User: The target is an HPt domain-containing protein: MQLDSPNLSYIKELADGDAEFEASLIAILKKELPKEKEAFLESIRKQNYQNSAAHVHKIKHKISILGLEKSYDFAIAFEEDLKNDNPEQYDTFLKILQNMEEFLTTI

The starting nanobody, numbered sequentially like the target, is: QLQLVESGGGLVQAGGSLRLSCTASGSGLAMGWFRQGPGKEREFVAVIFEYVGFTYYVDSVKGRFTISRDNAKNTLYLQMNSLKSEDTAVYYCAAIADPPGPNKAYWGKGTRVTVSS

Predicted complex (target, then binder):
């Protein structure tokens, strides 16, 4: 899968010129994404794929906010795969998470 | 397309409390409240991104209003305490679908809140 590029266009649209809104939302994404990534990784290590699907469900909303349309479509399919105990696409999802984290470091 | 139905508006004395509800027909990325007072433009009140863990309030309501959501019922709440006459407005529920489309917000028809002295 070719990864799409994170961006702030949707966050800026939501903020509508409110700099405090924008900064606060970005700060929450920086704080919460690593916690959610670790919770997801732990569920995978335990082979608790139903719980893994629940984590993907939460993470996909952060994917949406960072404007990642292709990664969002992937996350929907991967969530369903995990509900069927199929973690085969795990490496791709991990690359999506790394892409989001790297972007958040640059802003 | 999301459909949003507000309820819980009414007449309340200054200093009192009121809880607004908004039932959505589906899931959203974010839900929020706006209000329009007499002779004023519609203004932002509060927003919640439940699965992101983010809430945000306009300064004039901070510490008095609390936004919350029951995701199982697709219901948004606004708890309004220490109400003031300047809180008198029609309150609108708004939502952004997930995934969002460009410039797509869904609006309820509004519920009237009147704060009397």
């Amino acid at each position: 899968m070719q990864l799409d590029s994170p961006n702030l266009s949707y966050i800026k649209e939501l903020a509508d010129g409110d700099a405090e809104f924008e900064a606060s939302l970005i700060a929450i994404l920086k704080k919460e994404l690593p916690k959610e990534k670790e919770a997801f990784l732990e569920s995978i290590r335990k082979q608790n794929y139903q719980n893994s699907a629940a984590h993907v469900h939460k993470i996909k909303h952060k994917i949406s906010i960072l404007g990642l349309e292709k990664s969002y479509d992937f996350a929907i399919a991967f969530e369903e795969d995990l509900k069927n105990d199929n973690p085969e696409q795990y490496d791709t999802f991990l690359k999506i998470l790394q892409n989001m984290e790297e972007f958040l470091t640059t802003i | 397309q999301l459909q949003l139905v507000e309820s819980g508006g009414g007449l309340v004395q200054a200093g009192g409390s009121l809880r607004l509800s908004c039932t959505a027909s589906g899931s959203g990325l974010a839900m929020g409240w706006f209000r329009q007072g007499p002779g004023k433009e519609r203004e932002f009140v509060a927003v919640i991104f439940e699965y992101v863990g983010f809430t945000y309030y306009v300064d004039s309501v901070k510490g008095r209003f609390t936004i919350s959501r029951d995701n199982a019922k697709n219901t948004l709440y606004l708890q309004m305490n220490s109400l003031k006459s300047e809180d008198t407005a029609v309150y609108y529920c708004a939502a952004i679908a997930d995934p969002p489309g460009p410039n797509k917000a869904y609006w309820g028809k509004g519920t009237r809140v009147t704060v009397s002295s």

Advisor: All structures and binding effects here are computed predictions, not measurements.

User: True or false: P100R would boost the binder's affinity for the target.

Advisor: True, predicted affinity goes up. P100 rests against target Y10, whereas arginine lies along target E69 and Y72 and forms a salt bridge with D73. Reaching this acidic patch seems to outweigh losing binder D98's hydrogen bonds to target H61 and Y72. This mutant becomes the running best.

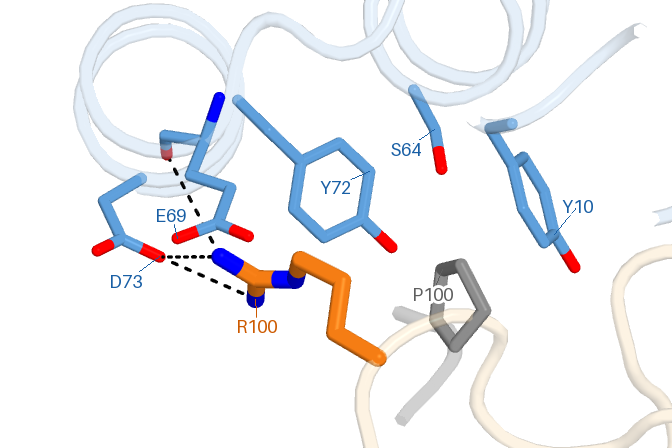
P100R, with the old side chain gray, the new one orange, and target Y10, E69, Y72 and D73 blue. Only one of the repeated predictions is pictured each time, with dashes for its possible hydrogen bonds; a bond that most other predictions lack is treated as absent in the text.

User: Claim: the Y56H mutant is a better binder than the running best. Agree or disagree?

Advisor: Disagree; it is predicted to bind far worse. Histidine keeps the hydrogen bond to target D18 and contact with E20 and F21, but loses tyrosine's contact with S24 and its bond to the F21 backbone. The smaller ring probably cannot span this site.

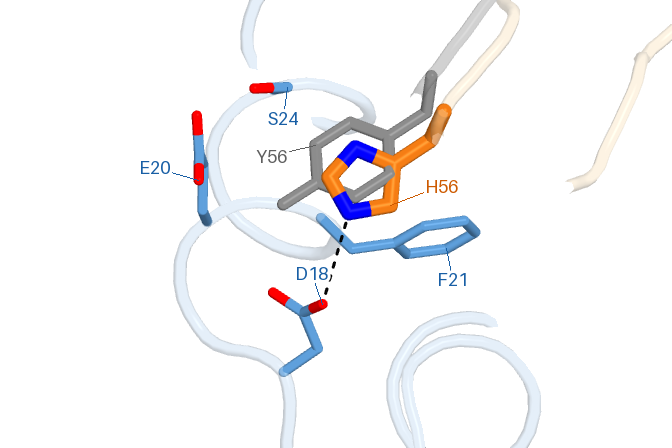
Y56H beside target D18, E20, F21 and S24.

User: Does the Y51W mutant lose affinity for the target?

Advisor: No, predicted affinity is preserved. Both residues lie against target H57, K58 and H61 and hydrogen-bond to target K62 through their backbone, suggesting that either aromatic ring serves. With no gain, Y51 stays.

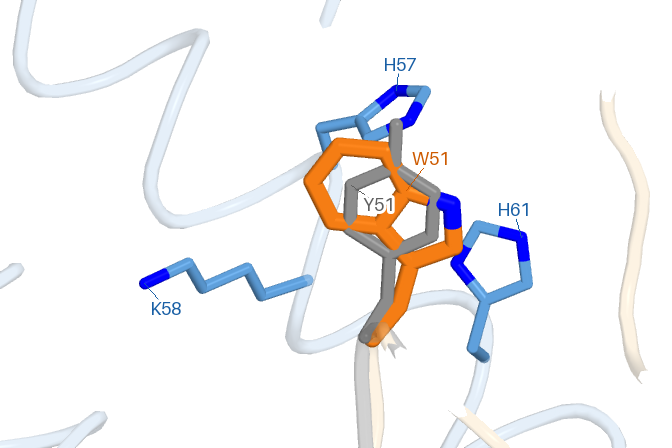
Y51W beside target H57, K58 and H61.

User: Is this binder improved by V52Y?

Advisor: It appears not; modelled binding worsens. Valine contacts target H61 and K62, while tyrosine meets E32, K35 and E36 instead. The binder shifts, perhaps to accommodate the ring, and its F49 leaves target L14 and I65.

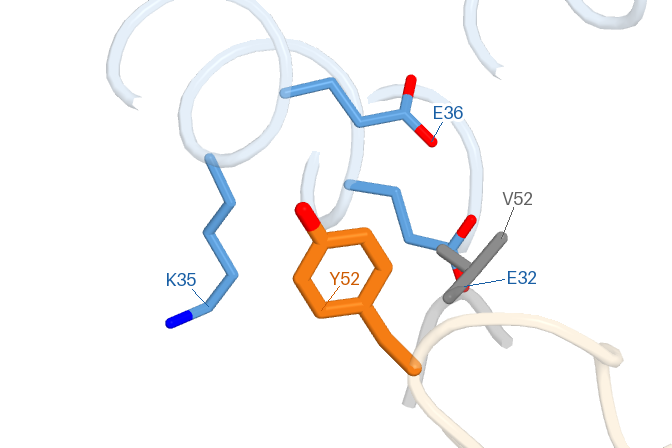
V52Y near target E32, K35 and E36, with the old binder laid onto the new pose.

User: Is F54Y something I'd regret ordering, binding-wise?

Advisor: Probably; predicted binding gets far worse. F54 nestles among target F21, S24, L25 and I28. The mutant has no reliable bound structure, so it is only an inference that this largely hydrophobic patch rejects the added hydroxyl.

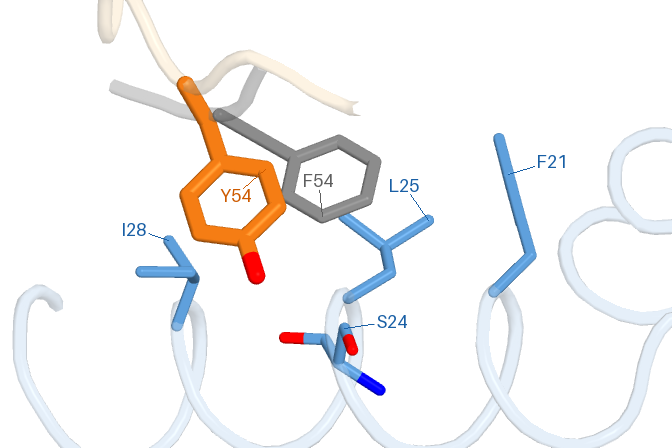
F54Y laid onto the earlier pose, beside target F21, S24, L25 and I28.

User: Is it true that R100T would leave binding unaffected?

Advisor: No, binding is expected to drop. Arginine's salt bridge to target D73 and packing against E69 and Y72 give way to a glancing contact with E69. Threonine seems too small to cover this surface.

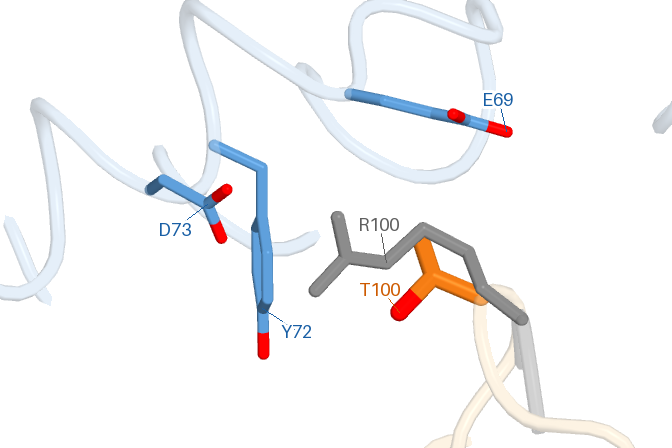
R100T beside target E69, Y72 and D73.

User: True or false: F54W would boost affinity.

Advisor: False; predicted affinity falls sharply. The mutant cannot be placed on the target with confidence. Tryptophan may be too bulky for the space phenylalanine fills among target F21, S24, L25 and I28.

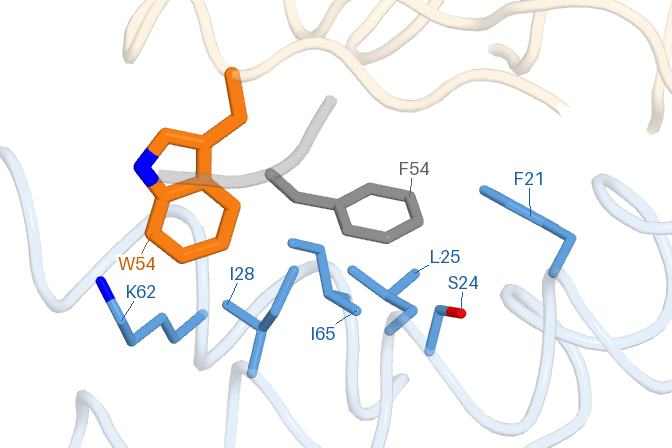
F54W with target F21, S24, L25 and I28.

User: Claim: the L29H mutant binds better than the running best. Agree or disagree?

Advisor: Agree, it is predicted to bind better. Binder L29 only packs against target Y10, H61 and I65. Histidine still packs against the last two and adds hydrogen bonds to Y10 and H61, which plausibly suits this partly polar site. Binder Y51 also gains a hydrogen bond to target H57, and the binder's G53 backbone gains one to target E32. L29H joins P100R in the running best.

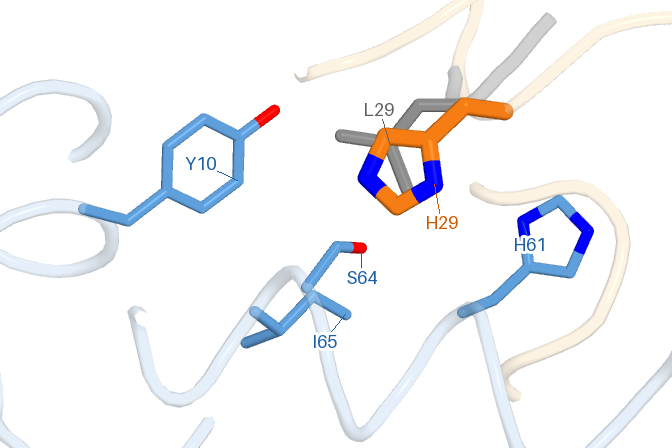
L29H beside target Y10, H61, S64 and I65.

User: Does the Y51N mutant lose affinity?

Advisor: Yes, much of the predicted affinity is lost. Asparagine hydrogen-bonds to target H61 but gives up tyrosine's contacts with H57 and K58, probably for lack of a broad ring. Binder H29 also loses its bond to target Y10.

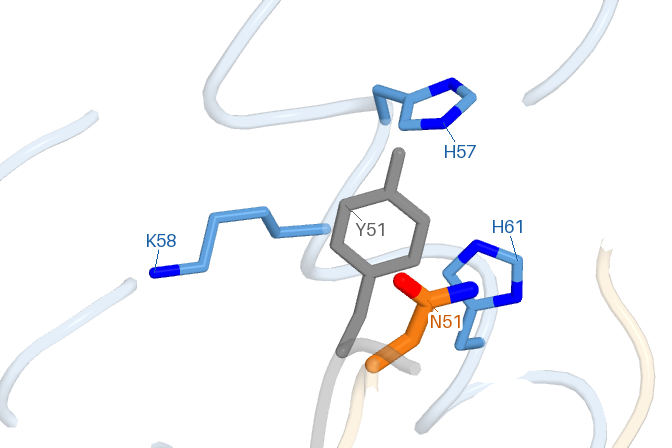
Y51N beside target H57, K58 and H61.

User: Is the binder improved by G28T/H29F/I96Y?

Advisor: It appears not; computed binding worsens greatly. F29 sits against target Y10, H61 and I65 but cannot make histidine's hydrogen bonds. G28 and I96 touch the target only lightly, and their replacements make no stable contact. No single substitution can be assigned the blame.

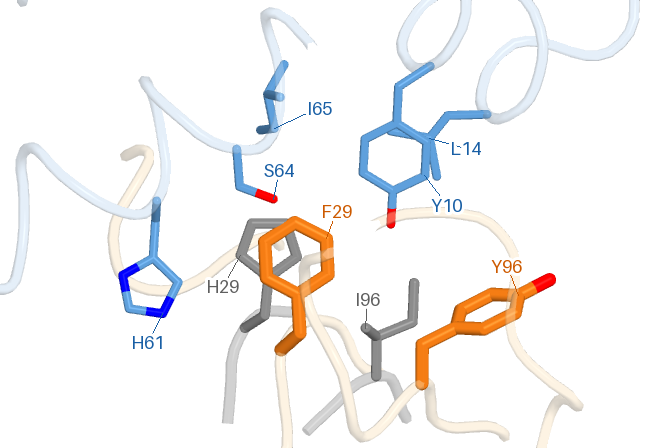
H29F and I96Y with target Y10, L14, H61 and I65.

User: Would I regret ordering Y51A/F54V/D98Y?

Advisor: Probably; predicted binding is far weaker. No dependable pose emerges. Removing the rings that cover target H57, K58 and H61 and the patch around F21 is a plausible cause, though replacing D98, which just brushes target Y72, may also contribute.

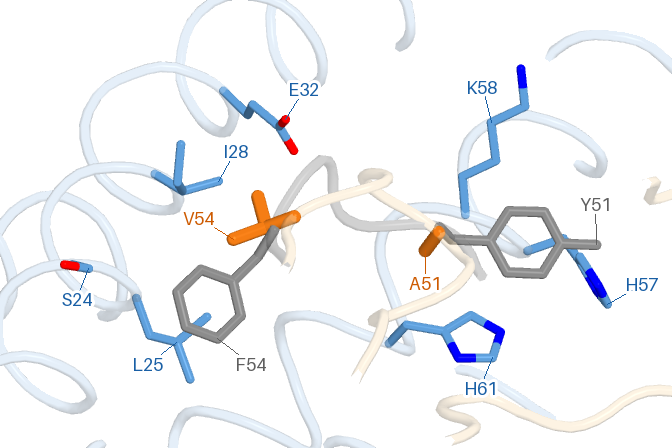
Y51A and F54V laid onto the earlier pose, near target L25, I28, H57 and H61.

User: Is it true that Y51R would leave binding unaffected?

Advisor: No, predicted binding drops steeply. The bound arrangement is uncertain, but arginine would replace the ring lying on target H57, K58 and H61 with a positive charge that K58 may repel.

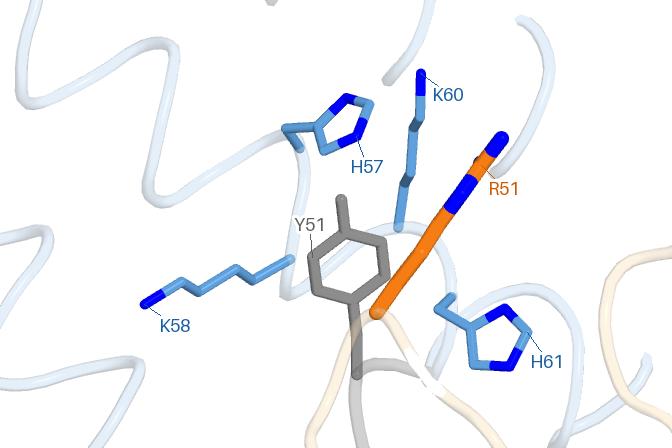
Y51R with target H57, K58, K60 and H61.

User: True or false: G28A would raise affinity.

Advisor: False; computed affinity goes far down. Glycine grazes target H61, alanine makes no lasting contact, and binder Y51 loses its hydrogen bond to target H57. These small changes do not explain so large a loss.

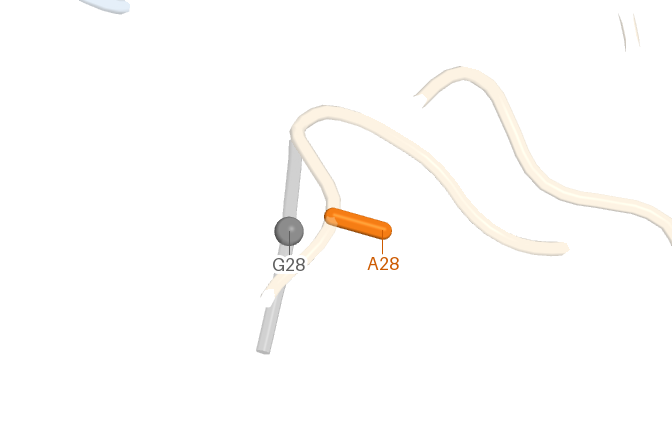
G28A, with no target residue close enough to be drawn.

User: Claim: V52W makes a better binder than the running best. Agree or disagree?

Advisor: Disagree; it is modelled to bind far worse. Valine lightly touches target L25, I28, L29, E32, K62 and I65. Tryptophan presses on the last two, the pose moves, and binder Y51 loses its bond to target H57 and contact with K58. As with tyrosine, bulk here seems to displace the binder.

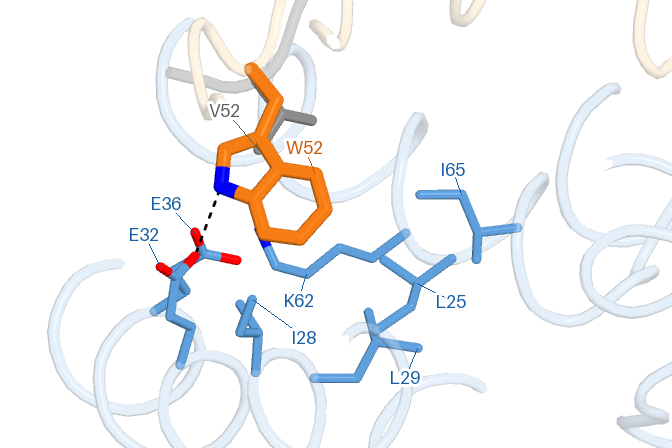
V52W near target E32, K62 and I65, with the old binder laid onto the new pose.

User: Does the G53D/D98S/R100G mutant lose affinity?

Advisor: Yes, affinity is predicted to fall. G100 gives up arginine's packing and its salt bridge to target D73. D53 keeps the backbone bond to target E32 but brings a like charge close to it, while S98 gains a hydrogen bond to target S64. Their separate effects are unresolved.

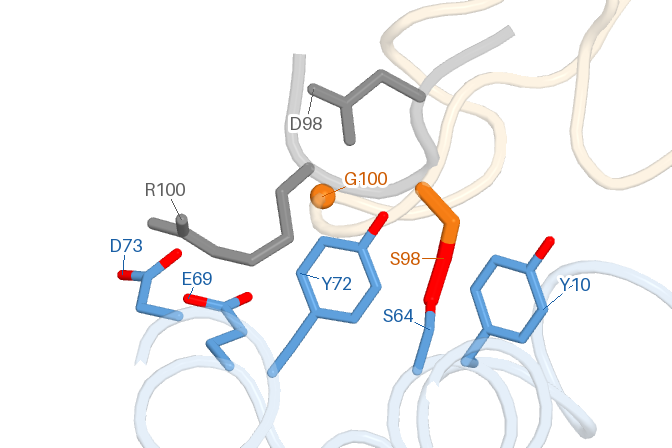
R100G and D98S with target S64, E69, Y72 and D73.

User: Is the binder improved by I96A?

Advisor: It appears not; predicted binding is much worse. Isoleucine's faint contacts with target Y10 and L14 fade, and binder Y51 loses its bond to target H57. That hardly accounts for the drop, though I96 might support its own loop.

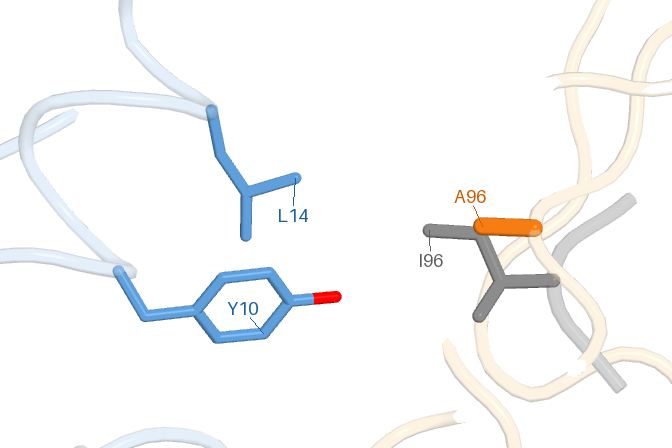
I96A with target Y10 and L14.

User: Is H29W something I'd regret ordering?

Advisor: Probably; binding is expected to get far worse. Tryptophan covers target Y10, H61 and I65 without histidine's two hydrogen bonds, and the bonds from binder Y51 and G53 to target H57 and E32 also go. A compact polar ring appears to matter more than size.

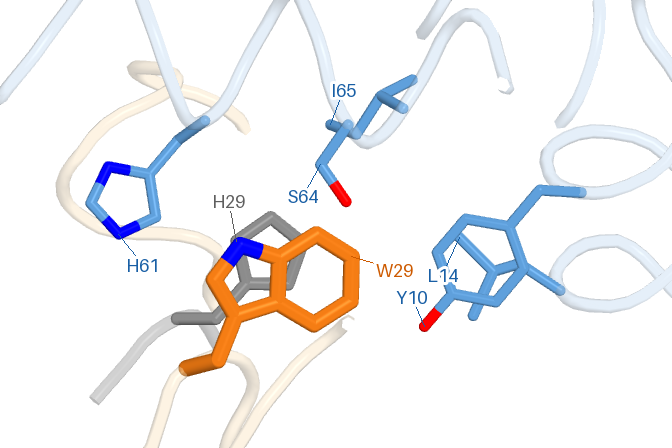
H29W beside target Y10, H61 and I65.

User: Is it true that G53D/R100I/K104Y would leave binding unaffected?

Advisor: No, predicted binding rises. I100 loses the salt bridge to target D73 but stays against E69 and Y72. Y104 settles on target L14, whereas lysine only skims E13. D53 keeps the backbone bond to target E32 despite their like charges. Binder P102 gains contact with target Y10 and E13, and binder P99 a backbone bond to target S64. Broader packing may explain the gain, but no substitution is isolated. All three enter the running best.

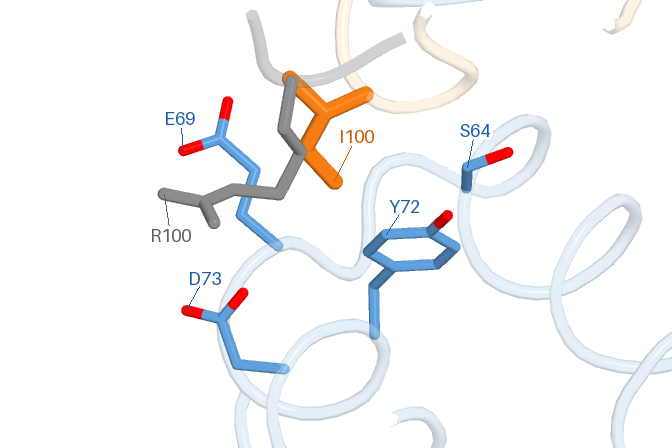
R100I beside target S64, E69, Y72 and D73.

User: True or false: V52A/P102D/Y104N would boost affinity.

Advisor: False; predicted affinity falls a long way. D102 loses proline's contacts with target Y10, E13 and L14, N104 loses target L14, and A52 makes even fewer light contacts than valine. Uncovering this helical surface may be costly, although the three effects cannot be separated.

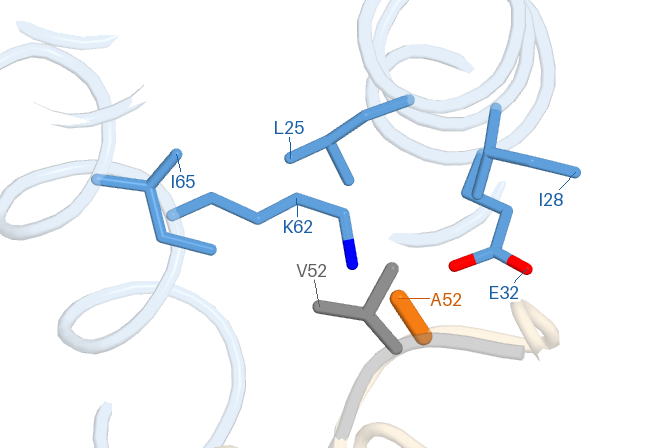
V52A with target L25, I28, E32, K62 and I65.

User: Which design is best overall?

Advisor: The L29H/G53D/P100I/K104Y mutant of the starting nanobody has a confidently modelled interface and is predicted to bind far better than the start.

Its sequence is: QLQLVESGGGLVQAGGSLRLSCTASGSGHAMGWFRQGPGKEREFVAVIFEYVDFTYYVDSVKGRFTISRDNAKNTLYLQMNSLKSEDTAVYYCAAIADPIGPNYAYWGKGTRVTVSS

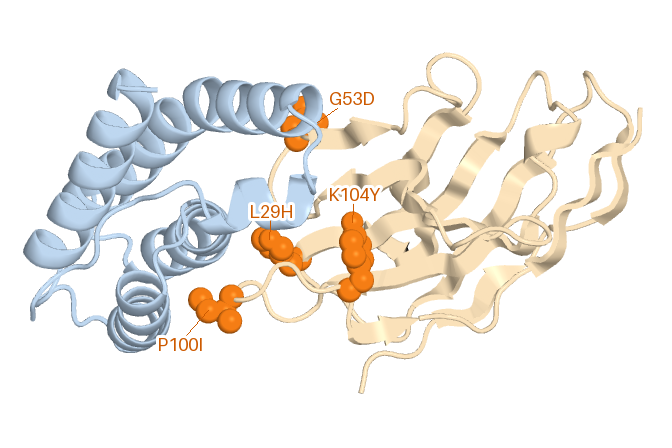
The final complex, with the target pale blue, the binder pale orange and side chains that differ from the start as orange spheres.

User: What does this target want from a binder?

Advisor: The predictions favor rings matched to their sites: binder F54 on the hydrophobic patch around target F21 and L25, binder Y56 bonding to target D18 and the F21 backbone, and tyrosine or tryptophan at binder position 51 across target H57, K58 and H61. At binder position 29 they favor histidine, which bonds to target Y10 and H61.

They also favor arginine, or isoleucine in the final combination, at binder position 100 against target E69 and Y72, with binder P102 and Y104 covering target L14. Binder V47, F49 and P99 add packing, and binder K62 pairs with target E20, but no mutant tests these.

The predictions argue against large aromatics at binder position 52, a hydroxyl or extra bulk at 54, small or positively charged side chains at 51, and shorter ones at 56. Binder G28 and I96 are best kept, even though they scarcely meet the target.